The target is a nucleotidyltransferase from Bradymonadales, possibly one domain of the full protein: MQVAQDQIVKKVLARQSYPMLFASVVGSHLYGFPSFDSDHDIRGAHVLPLENVVGLYNERETLELFEHMDGEKIDFVSHDVHKYFTLLLKRNTNVLEQIFSPLVHHRTAYFDELREIAGECITSNHGHAYRGFAQKIWAVFEKQRKLKPLLYVFRTLLTGMYLMETGEVEANIMRLNHRYRLPYLGDLIALKLHGSEETLMEDADMSFYEGEFRRLMRQLDDARFHSDLPEEPRGKPELHDLLVRLRLEYGG

The starting binder is a nanobody (VHH): QVQLQESGGGLVQAGGSLRLSCTYSGQDFIILAMGWFRQAPGKERETVATILTRSGKTQYADAVKGRFTISRDNAKDTVYLEMNSLKPEDTAVYYCASQAVDRDFIPQINWGQGTQVTVSS

The predicted pose of the binder on its target:
Amino acid sequence: MQVAQDQIVKKVLARQSYPMLFASVVGSHLYGFPSFDSDHDIRGAHVLPLENVVGLYNERETLELFEHMDGEKIDFVSHDVHKYFTLLLKRNTNVLEQIFSPLVHHRTAYFDELREIAGECITSNHGHAYRGFAQKIWAVFEKQRKLKPLLYVFRTLLTGMYLMETGEVEANIMRLNHRYRLPYLGDLIALKLHGSEETLMEDADMSFYEGEFRRLMRQLDDARFHSDLPEEPRGKPELHDLLVRLRLEYGG
Amino acid sequence: QVQLQESGGGLVQAGGSLRLSCTYSGQDFIILAMGWFRQAPGKERETVATILTRSGKTQYADAVKGRFTISRDNAKDTVYLEMNSLKPEDTAVYYCASQAVDRDFIPQINWGQGTQVTVSS
């Protein structure tokens, strides 16, 4: 699988017109519960040349590719580094998890620098970001009753709590559950491995999972309140410097 | 990483039987699930049968229920697909797949190269 993911990522990047700072795999592969039919969610950042960002024309800052390659479903998204760094400073949880993903298949020395700076961008206010994101996914789960959103809710809450308590980004639900020991997660994960992306949850369990959702939301709030993380990012000057250097190196 | 080798494909007449085998190997992984999938020309790859390695629970596509059986022999590190009452519509390349985690719980899904099954009328 690792070699196969490398080949898929190389093919996707070969089709892009701009230099890529990095590309990593996210989604259920990162979270620890992919089904056999799971998509490959590939995320990254690219560098538009200076002429594309200072002129009179609106240049597209987001690259997307959604198609099948070699029997695998591919979902690729990349943002120009200015948008990417802005999202990082705005406490976007997805960008943070992409940067710290252990599934990086393309990296540059500038990405290694970005990862160091991103550590200085982590704040106690990320607890609010994780809380808000978990609530949005919960709303999707209430409507759809699907297993995947439910696992995403719990994974998001545990990632947020771990970040508030330790300052570290961990997105893998199995590793997280070594610490938090939620007794029902093992069964949900096994059901996801056995089923498809469209697996539905039974109505009889909804009251239990809502109780757990609300309990973990309170636990995340408590973790944020007691966090030793700074309230504001410390890495903005270094991120600004990196952005300028990237534009000037890849500028036309 | 987990390596998979399929065997047992071939040509068979409708109503006949075949047994596919998938031998798996590798170090430093725990296999959580195994499965058989198939792809007919011009169609998407579809699930045929899956088995959870710890519990032994199985799941089958509706089209094969009652005709196909997935099983596992831990002593031989092999997963089988017993195919009975074969129909021409079962003609496809059949793939074995595994889902495993490494020591850091990073999942890997690995695929075999496939074995052709052809059912003549």
């Amino acid at each position: 699988m690792q070699v196969a993911q490398d080949q898929i990522v190389k093919k996707v990047l070969a089709r892009q017109s701009y230099p890529m700072l990095f590309a990593s795999v996210v989604g259920s592969h990162l979270y620890g519960f992919p089904s056999f039919d799971s998509d490959h969610d590939i995320r990254g950042a690219h560098v538009l040349p200076l002429e594309n960002v200072v002129g009179l024309y609106n240049e597209r800052e987001t690259l997307e590719l959604f198609e099948h390659m070699d029997g695998e479903k591919i979902d690729f998204v990349s943002h120009d580094v200015h948008k990417y760094f802005t999202l990082l400073l705005k406490r976007n949880t997805n960008v943070l998890e992409q940067i710290f993903s252990p599934l990086v298949h393309h990296r540059t020395a500038y990405f290694d620098e970005l990862r160091e700076i991103a550590g200085e961008c982590i704040t106690s206010n990320h607890g609010h970001a994780y809380r808000g994101f978990a609530q949005k996914i919960w709303a999707v789960f209430e409507k759809q009753r699907k297993l995947k959103p439910l696992l995403y809710v719990f994974r998001t809450l545990l990632t947020g709590m771990y970040l508030m308590e330790t300052g570290e980004v961990e997105a893998n639900i199995m590793r997280l559950n070594h610490r938090y020991r939620l007794p029902y997660l093992g069964d949900l994960i096994a059901l996801k491995l056995h089923g498809s992306e469209e697996t539905l949850m039974e109505d009889a369990d909804m009251s239990f999972y809502e109780g757990e959702f609300r309990r973990l939301m309170r636990q995340l709030d408590d973790a944020r309140f007691h966090s030793d993380l700074p309230e504001e990012p410390r890495g903005k000057p270094e991120l600004h410097d990196l952005l300028v250097r990237l534009r000037l190196e890849y500028g036309g | 990483q987990v390596q998979l080798q399929e065997s047992g494909g071939g040509l068979v007449q409708a109503g006949g039987s075949l047994r596919l085998s998938c031998t798996y190997s590798g170090q430093d992984f725990i296999i959580l699930a195994m499965g058989w999938f198939r792809q007919a020309p011009g169609k998407e790859r579809e699930t045929v049968a899956t088995i959870l390695t710890r519990s032994g629970k199985t799941q089958y596509a509706d089209a094969v229920k009652g005709r196909f059986t997935i099983s596992r022999d831990n002593a031989k590190d092999t997963v089988y697909l017993e195919m009975n009452s074969l129909k021409p519509e079962d003609t496809a390349v059949y793939y074995c797949a595994s889902q495993a985690v490494d020591r850091d719980f990073i999942p890997q899904i690995n695929w075999g190269q496939g074995t052709q099954v052809t059912v003549s009328s």

The site combines target loop residues, including P34, F36, P102 and N172, with two helical patches, M174/R175/H178 and L193/H194. Nanobody residues A33, F37, T50, A97, Q99 and I109 gather around target F36, CDR2 lies against target H194, and CDR3 extends to the patch around target M174. Numbering is sequential along each chain, not an antibody scheme. All structures and changes in binding are computed predictions rather than measurements.

Once L32Q+K57S is made in the starting design, the predicted interaction is strengthened. In CDR2, K57 only grazes target H194, whereas S57 forms side-chain and backbone hydrogen bonds with it. In CDR1, Q32 trades the leucine's packing on target L193 for marginal contact with target M174 and L193, and binder N110 loses its hydrogen bond to the backbone of target M1. A short polar side chain pairing with the histidine plausibly outweighs these losses, although neither swap is tested alone. This candidate becomes the baseline.

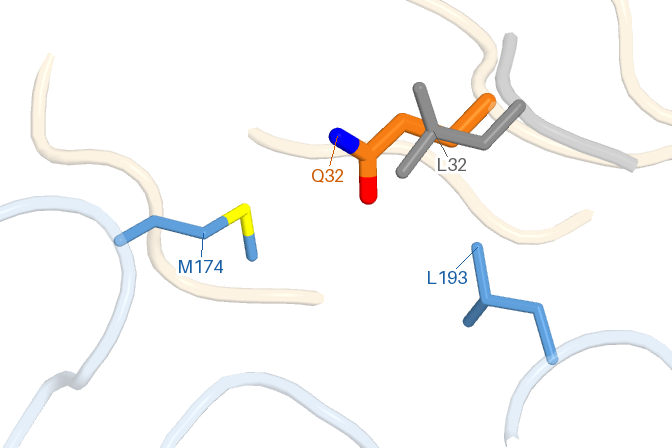
L32Q is shown near target M174 and L193, with the old side chain gray, the new one orange and target residues blue. Dashes in these pictures mark polar contacts in a single prediction; only those that persist from model to model count as bonds in the text.

The L52Q+I106Y variant, set against the baseline, is predicted to be a far weaker binder. Q52 in CDR2 gains hydrogen bonds to target H194 but loses the leucine's contact with target L193. Y106 in CDR3 keeps target P102 and exchanges target L103 for N172 and R175. The new contacts apparently fail to replace the lost hydrophobic packing, and both swaps are dropped.

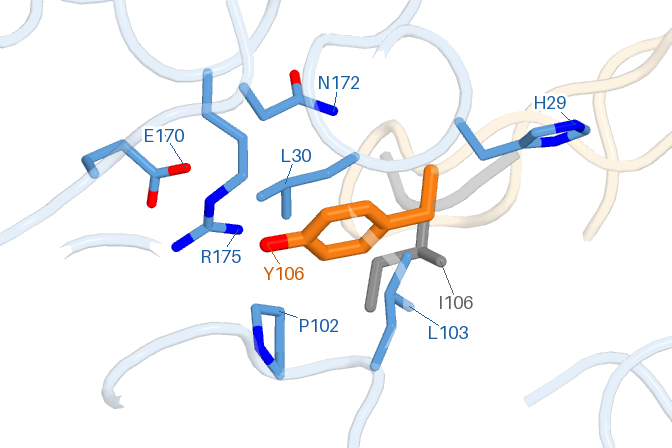
I106Y is shown among target residues including P102, L103, N172 and R175.

I51L yields a binder that is expected to grip the target about as firmly as the baseline does. Either side chain at this CDR2 position only brushes target H194, so exchanging these similar hydrophobic residues changes little at the interface. I51 is retained.

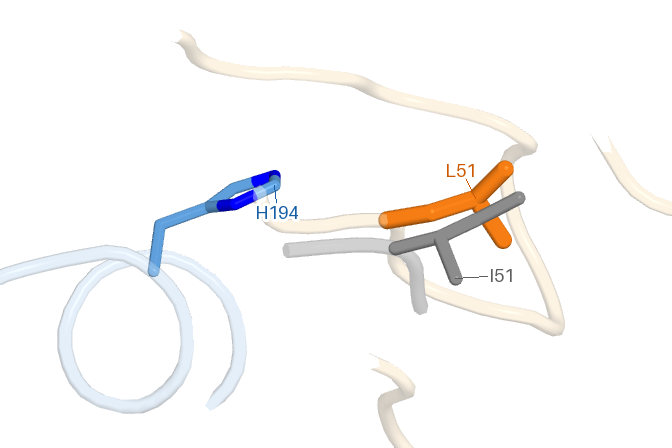
I51L is shown beside target H194.

With S57F+A97M in place, the modelled interaction is severely undermined. In the baseline, S57 hydrogen-bonds to target H194 and A97 in CDR3 sits against target F36. The candidate cannot be placed reliably on the target, so its contacts are unknown. Loss of the serine hydroxyl and crowding by the larger side chains are both possible causes. The baseline stands.

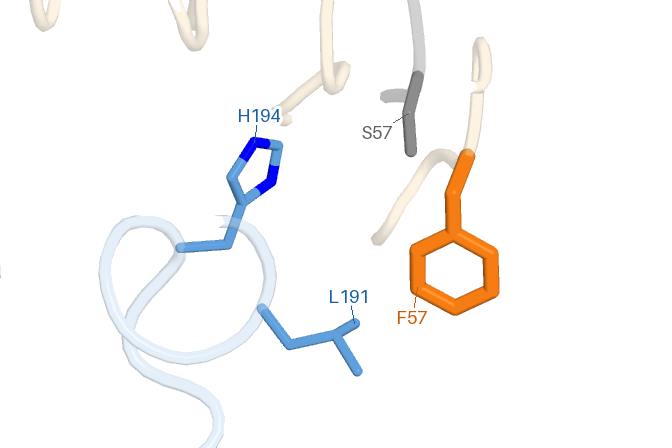
S57F is shown with target L191 and H194.

Relative to the baseline, the I30T+Q99I variant is a stronger predicted binder. Q99 in CDR3 hydrogen-bonds to the backbone of target P34. I99 gives up that bond but packs against target P34 and S35 while keeping target F36 and L193. A branched hydrocarbon probably suits this largely nonpolar surface better than an amide. Position 30 in CDR1 has no persistent target contact before or after, though an indirect contribution cannot be excluded. Both swaps enter the baseline.

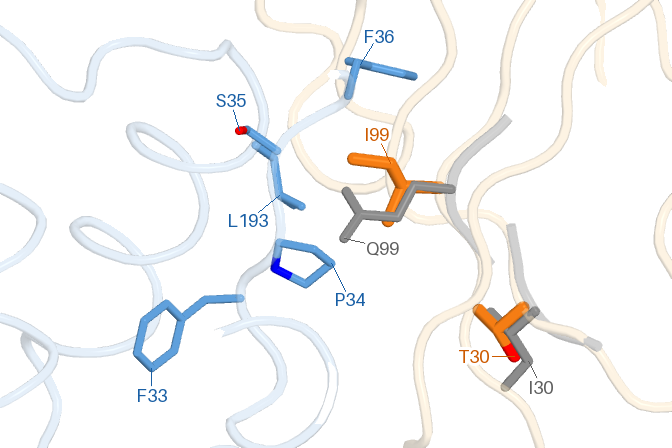
Q99I and I30T are shown with target F33, P34, S35, F36 and L193.

A33M+A97L produces a binder with a far looser computed grip than the baseline. Both alanines, one in CDR1 and one in CDR3, rest against target F36, and the candidate has no dependable bound arrangement. The space around that ring may admit only small side chains at one or both positions, a reading consistent with the earlier candidate containing A97M. The alanines stay.

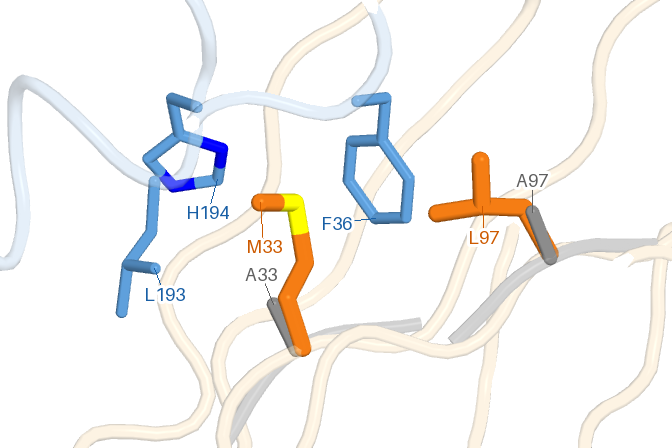
A33M and A97L are laid onto the baseline pose beside target F36, L193 and H194.

Once T50S+L52F is introduced, the predicted interaction weakens. In the baseline, T50 in CDR2 packs against target F36 and hydrogen-bonds to target H194. The smaller S50 loses that bond and scarcely reaches the phenylalanine. F52 keeps target L193 and H194 but loses target A190. Binder I99 and I106 also lose their packing on target P34 and L103, respectively, suggesting a disturbance beyond CDR2. Neither swap is kept.

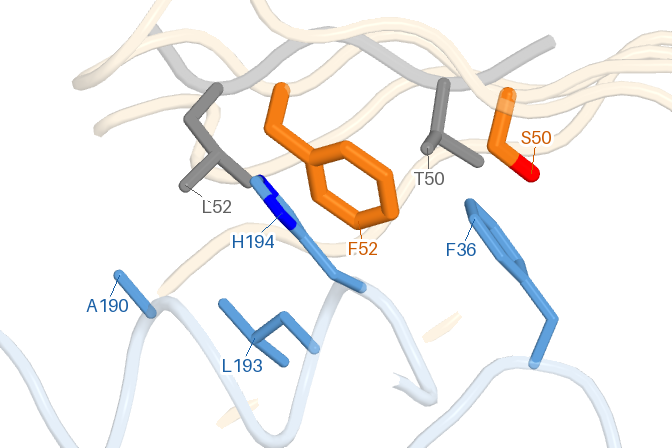
L52F and T50S are shown with target F36, A190, L193 and H194.

The L52M variant is modelled as a weaker binder than the baseline. Methionine reaches the same target residues as leucine: A190, L193 and H194. However, binder S57 loses its hydrogen bond to target H194 and binder I99 loses contact with target P34, while framework R45 gains a salt bridge to target E72. The branched leucine may seat the surrounding interface better than a flexible methionine does, and it remains in place.

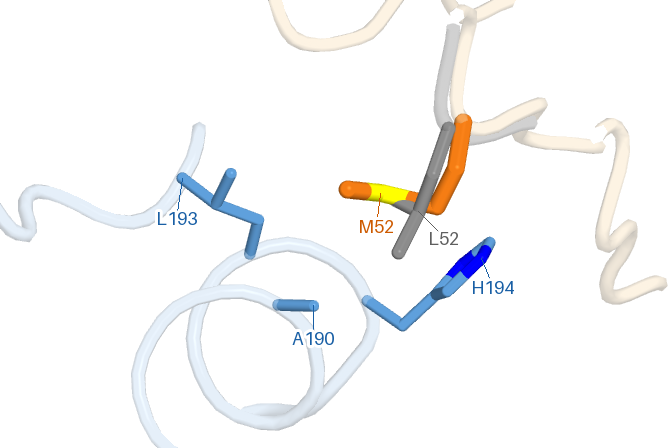
L52M is shown against target A190, L193 and H194.

F105L yields a binder predicted to hold the target more firmly than the baseline. This CDR3 residue keeps its backbone hydrogen bond to target N172 and its packing on target M174 and R175, and it adds target H178, a contact that F105 lacks in the baseline. Binder D104 gains a backbone hydrogen bond to target R175, although binder I106 loses target L103. The smaller leucine probably lets the loop settle more closely against the helix. The swap is carried forward.

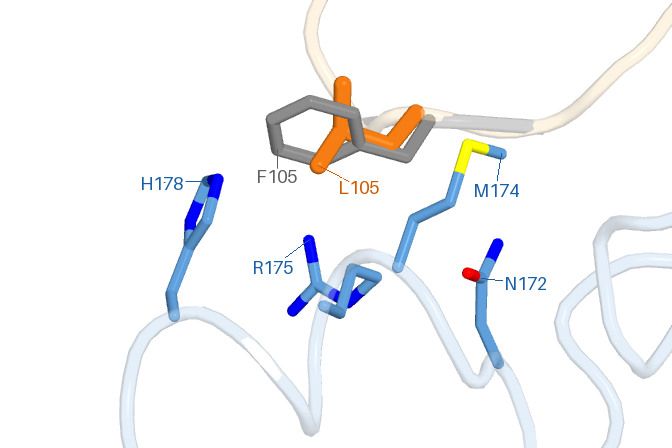
F105L is shown with target N172, M174, R175 and H178.

After L105P+I106V, the computed interaction is weaker than in the baseline. P105 retains the backbone hydrogen bond to target N172 but loses target H178. V106 gives up the isoleucine's packing on target P102 and only skims target L103 and N172. Both side chains are shorter, so reduced reach is a likely cause, and proline may also constrain the loop. The candidate is set aside.

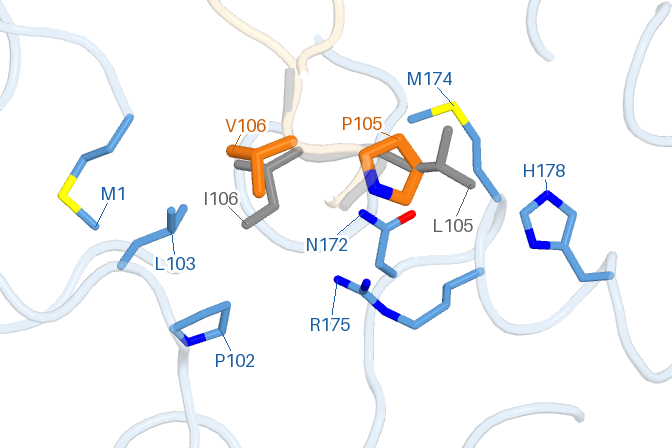
L105P and I106V are shown near target residues including P102, L103, N172 and H178.

The T50I+L52P variant, compared with the baseline, is a weaker predicted binder. I50 contacts target F36 and H194 but has no hydroxyl to bond with the histidine. P52 keeps only target H194, losing target A190 and L193, and binder S57 also loses its hydrogen bond to that histidine. The loss of both polar and nonpolar contacts in CDR2 probably explains the decline. The baseline is unchanged.

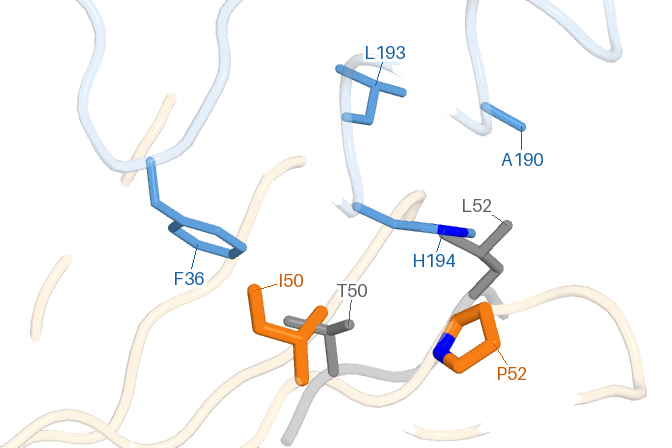
T50I and L52P are shown with target F36, A190, L193 and H194.

S98F+L105T gives a binder expected to grip less firmly than the baseline. Position 98 in CDR3 has only glancing contact with target F36, whether serine or phenylalanine. T105 preserves the leucine's contacts except that with target H178, which may account for the decline, though an effect of F98 on the loop is also possible. Both swaps are discarded.

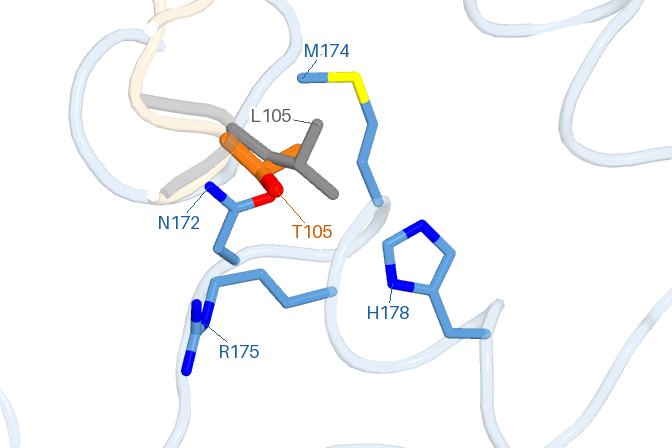
L105T is shown with target N172, M174, R175 and H178.

Once T58D+V101G is made, the predicted interaction is greatly weakened. Position 58 in CDR2 remains at the fringe of target H194, while G101 in CDR3 loses the valine's packing on target M174. That loss, added loop flexibility and the new negative charge could each contribute, but the contacts alone do not explain so large a drop. The baseline is kept.

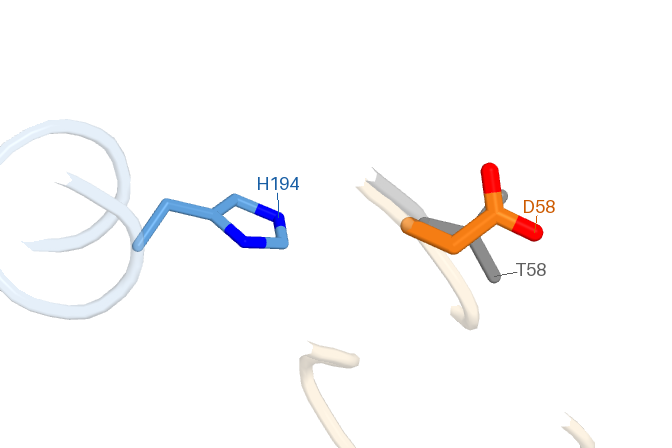
T58D is shown beside target H194.

The L105I variant, set against the baseline, is a weaker binder in the prediction. Isoleucine makes the same backbone hydrogen bond to target N172 and still meets target M174, R175 and H178, so the contacts leave the result unexplained. Branching closer to the backbone may fit less well. L105 is retained.

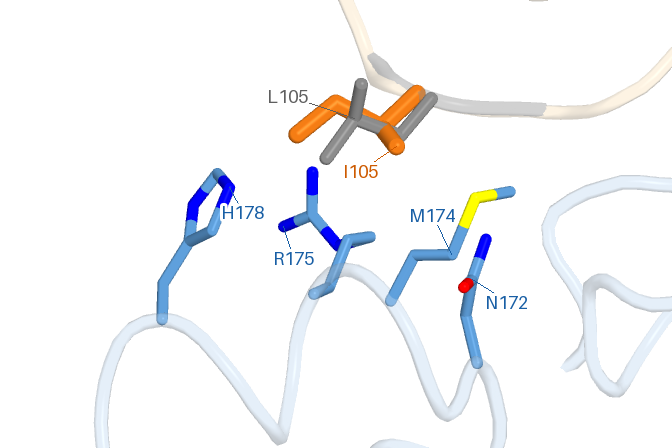
L105I is shown with target N172, M174, R175 and H178.

The best design overall carries I30T+L32Q+K57S+Q99I+F105L. It is predicted to bind far better than the starting nanobody, with moderate confidence in the modelled interface.

Its sequence is: QVQLQESGGGLVQAGGSLRLSCTYSGQDFTIQAMGWFRQAPGKERETVATILTRSGSTQYADAVKGRFTISRDNAKDTVYLEMNSLKPEDTAVYYCASIAVDRDLIPQINWGQGTQVTVSS

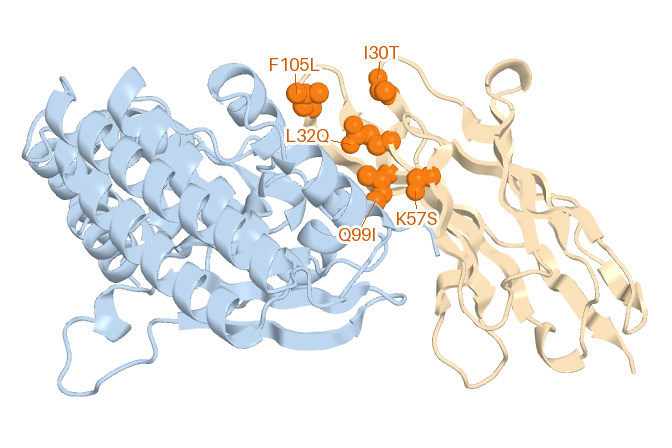
The final complex is shown with the target pale blue, the binder pale orange and side chains that differ from the start as orange spheres.

For this target, the predictions favor a binder that fits three patches closely. Around target F36, they favor small A33 and A97 alongside hydrophobic F37, I99, I109 and W111. At target A190, L193 and H194, they favor L52 for packing, with the short hydroxyl side chains of T50 and S57 bonding to the histidine. Along target N172 to H178, they favor aliphatic V101 and L105, supported by backbone hydrogen bonds from binder positions 104 and 105 and by I106 on nearby target P102. Single swaps support leucine over methionine at binder position 52, and over phenylalanine or isoleucine at 105; the other preferences rest on paired swaps or contacts alone. The predictions argue against bulk at binder positions 33 and 97, removing the hydroxyls that meet target H194, and shortening the aliphatic side chains of CDR3.